User: The target is a VOC domain-containing protein from Methanomassiliicoccales: MHLQCQGEGGPPGTHWTDAVLSSQENVVSMPIGDPMGSNEPLLEKGRLTRVWMTTVPVSNMDDALEFYMEALGLELRRREGDWAELGPNEPLGKVALYVPGKNDVRKPGGPTGIVFSCDSMYDLHRELVDEGVVFKMKPEKQPWGGLLAIFLDEDGNELMVMEHPDRYRK

The starting nanobody, numbered sequentially, is: QVQLVESGGGLVRPGGSLRLSCAASGSSISSYTMGWYRQAPGKQRELVARIRRKGVTKYADSVKGRFTISRDNAKNAVYLQMNSLKPEDTAVYYCNARNVSDPKLDYWGQGTQVTVSS

In silico complex, binder last:
Amino acid sequence: MHLQCQGEGGPPGTHWTDAVLSSQENVVSMPIGDPMGSNEPLLEKGRLTRVWMTTVPVSNMDDALEFYMEALGLELRRREGDWAELGPNEPLGKVALYVPGKNDVRKPGGPTGIVFSCDSMYDLHRELVDEGVVFKMKPEKQPWGGLLAIFLDEDGNELMVMEHPDRYRK
Amino acid sequence: QVQLVESGGGLVRPGGSLRLSCAASGSSISSYTMGWYRQAPGKQRELVARIRRKGVTKYADSVKGRFTISRDNAKNAVYLQMNSLKPEDTAVYYCNARNVSDPKLDYWGQGTQVTVSS
Repeated sequence: MHLQCQGEGGPPGTHWTDAVLSSQENVVSMPIGDPMGSNEPLLEKGRLTRVWMTTVPVSNMDDALEFYMEALGLELRRREGDWAELGPNEPLGKVALYVPGKNDVRKPGGPTGIVFSCDSMYDLHRELVDEGVVFKMKPEKQPWGGLLAIFLDEDGNELMVMEHPDRYRK
Repeated sequence: QVQLVESGGGLVRPGGSLRLSCAASGSSISSYTMGWYRQAPGKQRELVARIRRKGVTKYADSVKGRFTISRDNAKNAVYLQMNSLKPEDTAVYYCNARNVSDPKLDYWGQGTQVTVSS
């Protein structure tokens, strides 16, 4: 009963952005990921598996790809027109960029809900400043112990990053 | 298809200046990230400076404050102003044009020699 998802971006003309932007009450009804799955010997379960990608609205795909790939160092995994998927070489947790249509409810800019991780916050901050990245919040130790920063893409989308807490490092 | 031709290299004394030019033809550079790379004998080619389509620049640490990359999309050209030159800046300098979303769109010039010597 599980319809197979085609690719990470869905089919042309019925892009995921179309579903998200054309009807708010029936957004996100289809499964995502490797359609062939594992060969589980036991049973099929109708369960969510993982967060596969988060979406970020951008105003121009070529400009955004230059920023996300050159300044942030993310790897382009797939592009189809005004839809692009970015991530590390290990394909977990992707960022998908899209250009909203004229009637889309979501506009570029503002909070995205994305929290990246990094191994060395102050080295990352230095590199991103060298790339011309604007920080909404410079690296700052939070009351709960996390070292956190917020930076902007060129559309004003807010991207958070947190250095791995000491408990995850050792 | 983009063709890139570098010019402006030569011999200069330490502390001197040179301005490299990269003339592009075949297509507009307005859709490309442009860069200057250099390669000294026996070393790998390294980034010197890069300028994104919107004009945001990046420099190798060894050249920050001394070199300035610029682009003129109307003249289809990219420049590298090199000031306070040092002997370690001696290399062949290459112009590069690339589109990060399509790795097939990656073009190089033939290079221009820069020699910094007393």

Model: All structures and effects on binding here are computational predictions, not measurements.

User: The first trial makes T33->I in CDR1 and S101->D in CDR3. T33 hydrogen-bonds to the target's E66, and S101 to its R79. What happens?

Model: The pair comes out ahead in the prediction and becomes the reference. I33 lies against the target's E66 and E70, while D101 forms a salt bridge with R79 but sits near the like-charged D62. The binder's R52 and R53 gain salt bridges to E66, and R52 loses a backbone hydrogen bond to E131. This trial cannot apportion the credit.

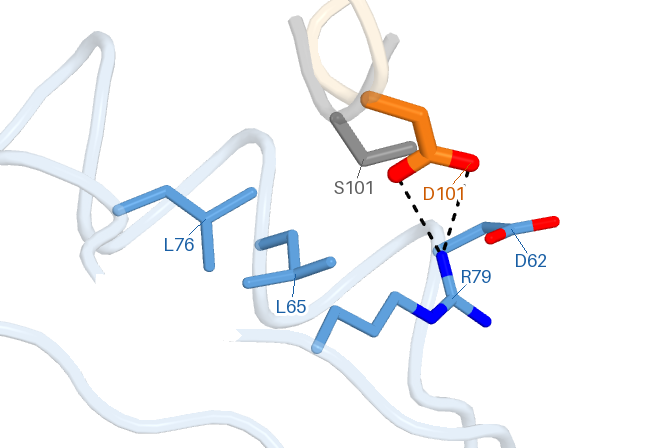
S101->D with target D62, L65, L76 and R79, showing the old side chain in gray, the new in orange and target residues in blue. Throughout, dashed lines are the polar contacts of just the one model drawn; the description keeps to bonds found in a majority of the models.

User: What about V56->I in CDR2, where valine rests against the target's E131?

Model: The prediction is essentially unchanged, so the reference stays. I56 keeps that contact and the binder's R52 gains a salt bridge to E131, with no evident benefit.

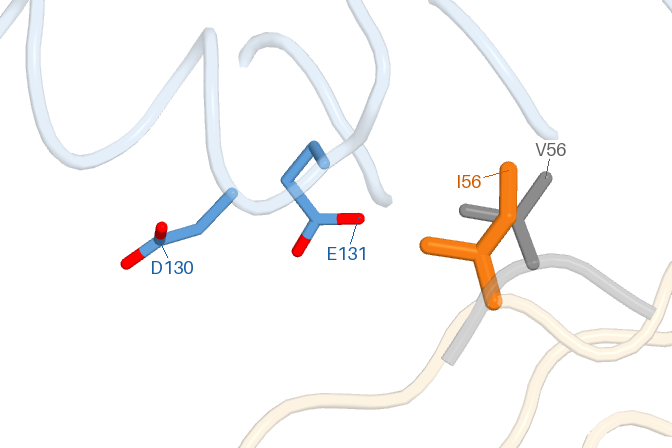
V56->I with target D130 and E131.

User: And R98->P with D101->I in CDR3? They form salt bridges with the target's E70 and R79, respectively.

Model: The design falls far behind in the prediction and is dropped. The model cannot place it reliably. Lost charge pairing or proline's constraint on the loop could be responsible.

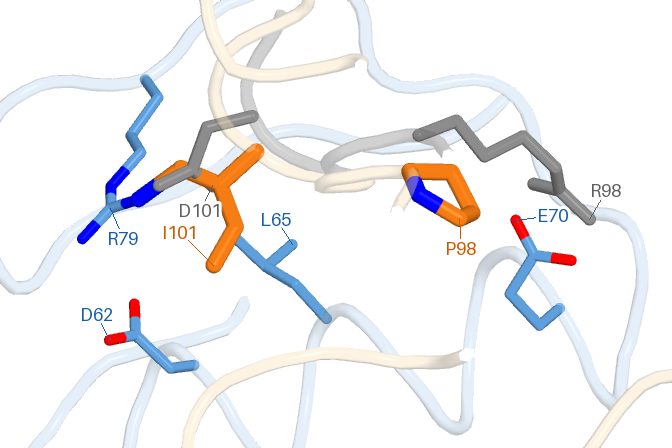
R98->P and D101->I with target D62, L65, E70 and R79.

User: V100 in CDR3 touches the target's L65, E66 and M69. How does V100->Q fare?

Model: The modelled interface deteriorates, so valine stays. Glutamine hydrogen-bonds to the target backbone at D62 and E66 but loses M69. A nonpolar side chain probably suits this leucine and methionine patch better.

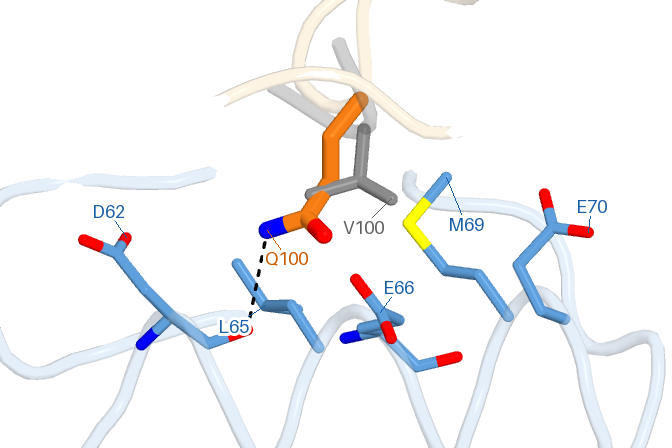
V100->Q with target D62, L65, E66, M69 and E70.

User: Next are R53->Y and K54->Y in CDR2. R53 pairs with the target's D63 and E66 and hydrogen-bonds to D62's backbone; K54 pairs with D63 and E154.

Model: This variant is far less likely to bind, by the model, and is discarded. Its position is uncertain. Neutral, bulky rings presumably cannot replace positive charges in this acidic patch, though either edit could dominate.

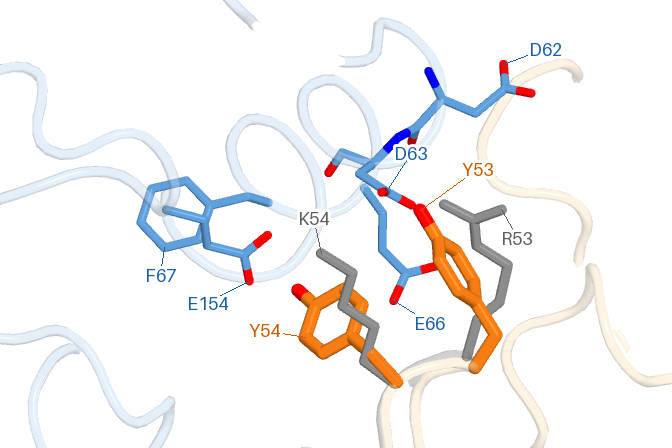
R53->Y and K54->Y, laid onto the earlier design's pose, with target D62, D63, E66, F67 and E154.

User: What of T57->A in CDR2 with N99->I in CDR3? T57 grazes the target's D130, and N99 has no consistent contact.

Model: The modelled interface improves, making this the reference. A57 still only grazes D130, and I99 makes no lasting contact. The binder's D101 now touches L65, and R52 trades its E66 salt bridge for the E131 backbone bond. These contacts do not clearly explain the gain.

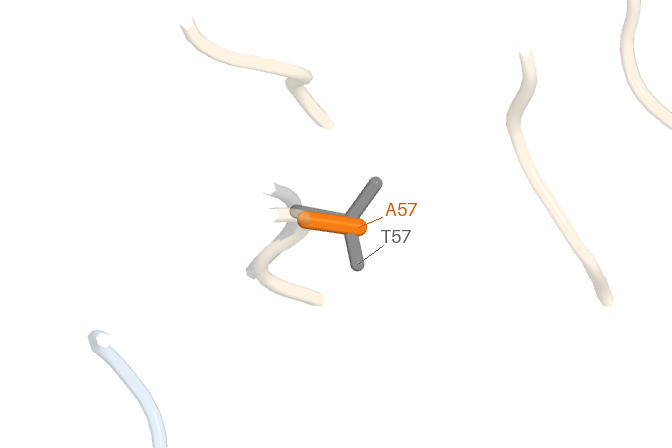
T57->A, with no target residue close enough to draw.

User: Now R52->F in CDR2 with D101->E. R52 touches the target's E66 and E70, bonds to E131's backbone and pairs with E154. D101 touches L65 and pairs with R79.

Model: They come out far behind in the prediction, and neither is kept. No dependable pose emerges. Glutamate preserves its charge whereas phenylalanine removes one, so R52->F is the likelier cause.

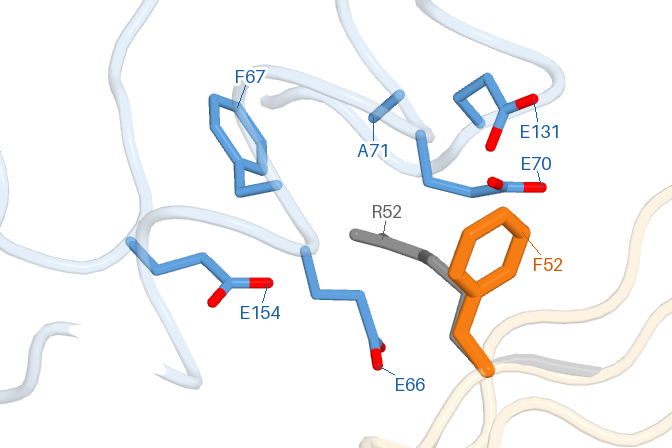
R52->F, laid onto the earlier design's pose, with target E66, F67, E70, A71, E131 and E154.

User: What does R98->G do alone, given R98's salt bridge with the target's E70?

Model: Binding becomes much less likely, by the model, so arginine stays. The binder's placement is unresolved. The salt bridge probably anchors CDR3, although glycine may also loosen the loop.

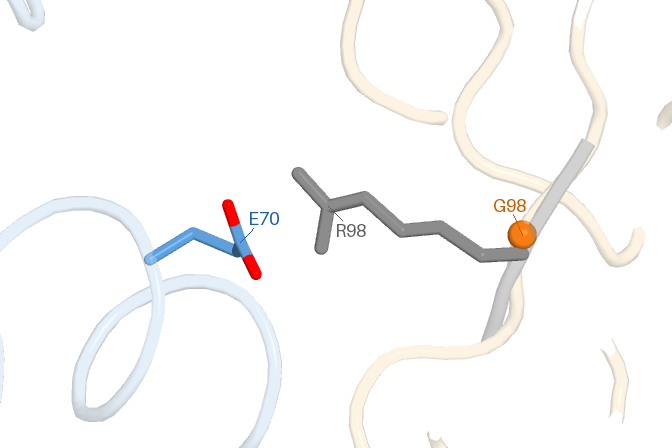
R98->G with target E70.

User: And R50->G in CDR2 with R98->A? Both arginines pair with the target's E70, and R50 also with E131.

Model: The modelled interface deteriorates sharply, and the reference holds. There is no trustworthy pose. E70 loses both partners, a plausible cause, but R50's share cannot be separated from R98's.

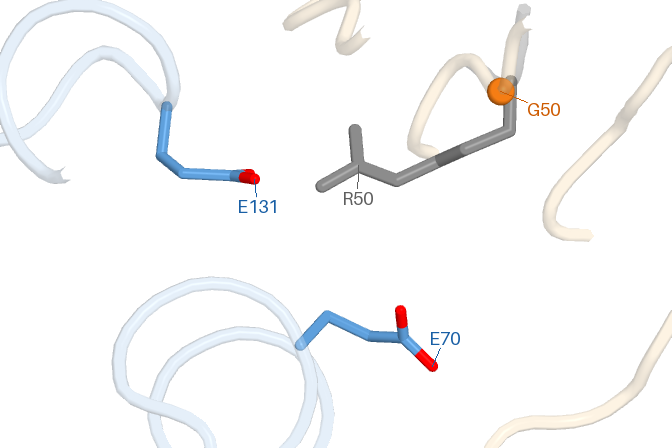
R50->G with target E70 and E131.

User: Consider R52->I with K58->H in CDR2. R52 reaches the target's E66, E70, E131 and E154; K58 pairs with E127 and E131.

Model: The prediction puts this far behind, so it is set aside. The model finds no convincing arrangement. Isoleucine is uncharged and histidine mostly neutral, which likely leaves these glutamates poorly compensated.

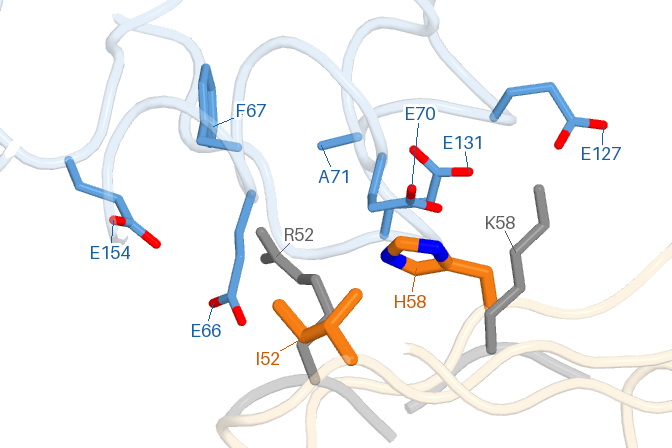
R52->I and K58->H with target E66, F67, E70, A71, E127, E131 and E154.

User: How about R50->H with R53->V? R50 pairs with the target's E70 and E131, and R53 with D63 and E66.

Model: By the model, this design is much less likely to bind, and it is not kept. Its pose is unreliable. Both replacements probably lack the reach and charge needed, though neither is tested alone.

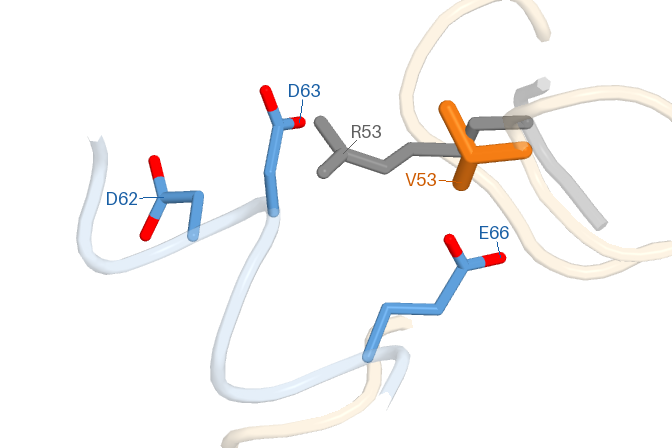
R53->V with target D62, D63 and E66.

User: What about R52->Y alone, at the arginine lying among the target's E66, E70, E131 and E154?

Model: It trails far behind in the prediction, so R52 remains. The complex cannot be modelled with confidence. Tyrosine can hydrogen-bond but cannot supply the positive charge this site appears to need.

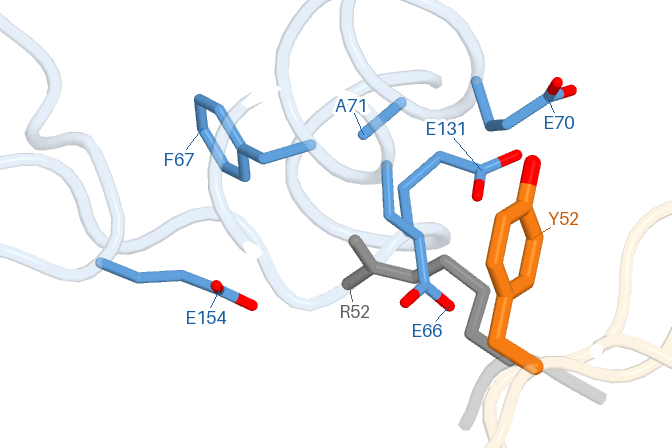
R52->Y with target E66, F67, E70, A71, E131 and E154.

User: Then D101->T? The aspartate pairs with the target's R79, touches L65 and sits near D62.

Model: This is more likely to bind, by the model, and becomes the reference. T101 gives up the salt bridge and nestles against L65 and L76. The binder's R52 regains its E66 salt bridge and touches F67, while V56 and R52 lose their E131 contacts and V100 leaves L65. Relief of repulsion from D62, plus nonpolar contact, probably outweighs the losses.

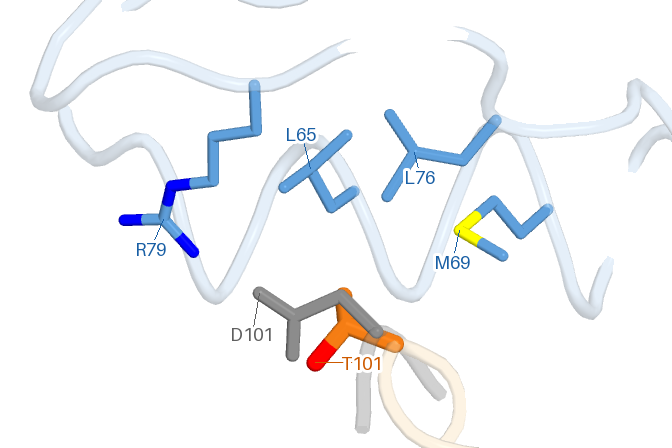
D101->T with target L65, M69, L76 and R79.

User: I33 lies against the target's E66 and E70. What does reverting it, I33->T, do?

Model: The modelled interface deteriorates greatly, so isoleucine stays. Threonine restores the hydrogen bond to E66, but the binder's R52 loses its E66 salt bridge and its F67 and E70 contacts, regaining only the E131 backbone bond. Isoleucine probably covers the glutamates' carbon chains and helps position R52.

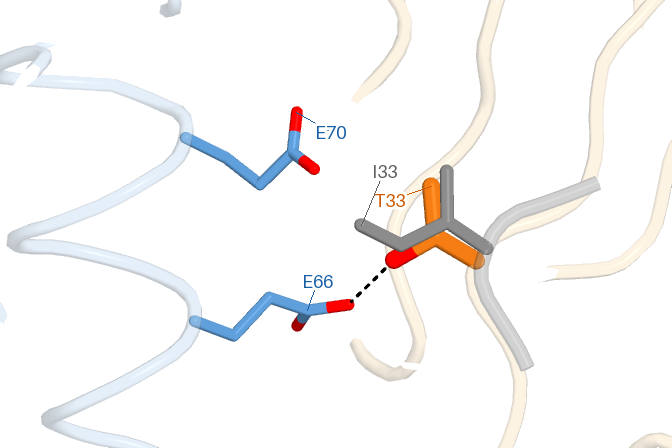
I33->T with target E66 and E70.

User: And R52->D? R52 now pairs with the target's E66 and E154 and touches F67 and E70.

Model: It lands far behind in the prediction and is dropped. No credible pose is found. A negative charge among these glutamates is presumably repelled.

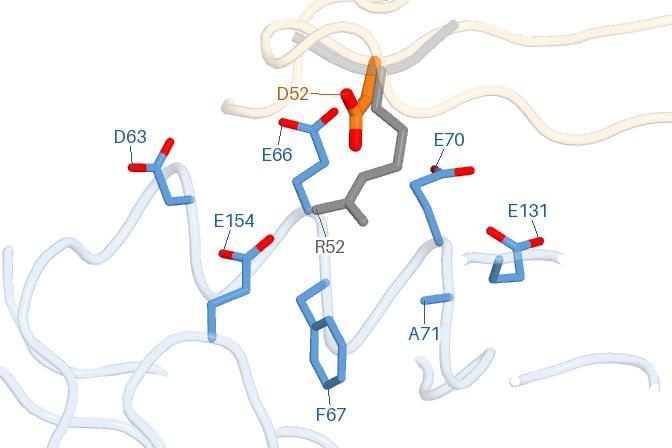
R52->D with target D63, E66, F67, E70, A71, E131 and E154.

User: Which design is best overall, and what does this target want?

Model: The best carries T33->I, T57->A, N99->I and S101->T, and comes out far ahead of the start in the prediction, with a confidently modelled interface: QVQLVESGGGLVRPGGSLRLSCAASGSSISSYIMGWYRQAPGKQRELVARIRRKGVAKYADSVKGRFTISRDNAKNAVYLQMNSLKPEDTAVYYCNARIVTDPKLDYWGQGTQVTVSS

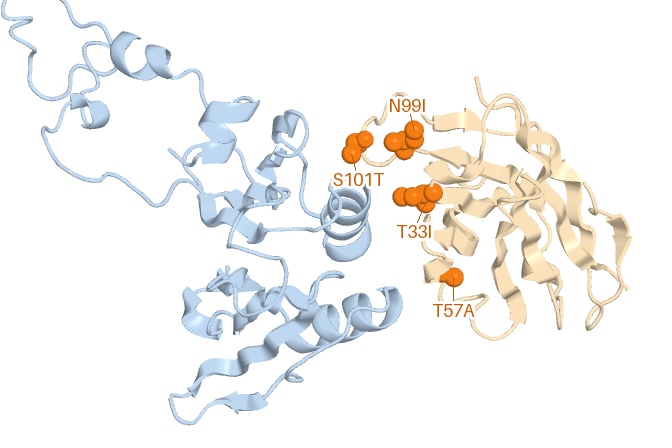
The final complex, with the target pale blue, the binder pale orange and side chains that differ from the start as orange spheres.

The predictions favor long, positive side chains against the target's acidic, largely helical surface. The clearest cases are the binder's R52, paired with E66 and E154, and R98, paired with E70. Binder R50, R53, K54 and K58 also pair with acidic residues, but are only edited in combination; framework K64 pairs with the target's D130 and is untested.

Alongside these charges, the predictions favor compact, branched side chains on the binder: isoleucine at 33 against E66 and E70, valine at 100 against M69, and threonine at 101 against L65 and L76. They argue against removing the positive charges, placing aromatic or acidic residues at 52, or trading the nonpolar contacts at 33 and 100 for hydrogen bonds.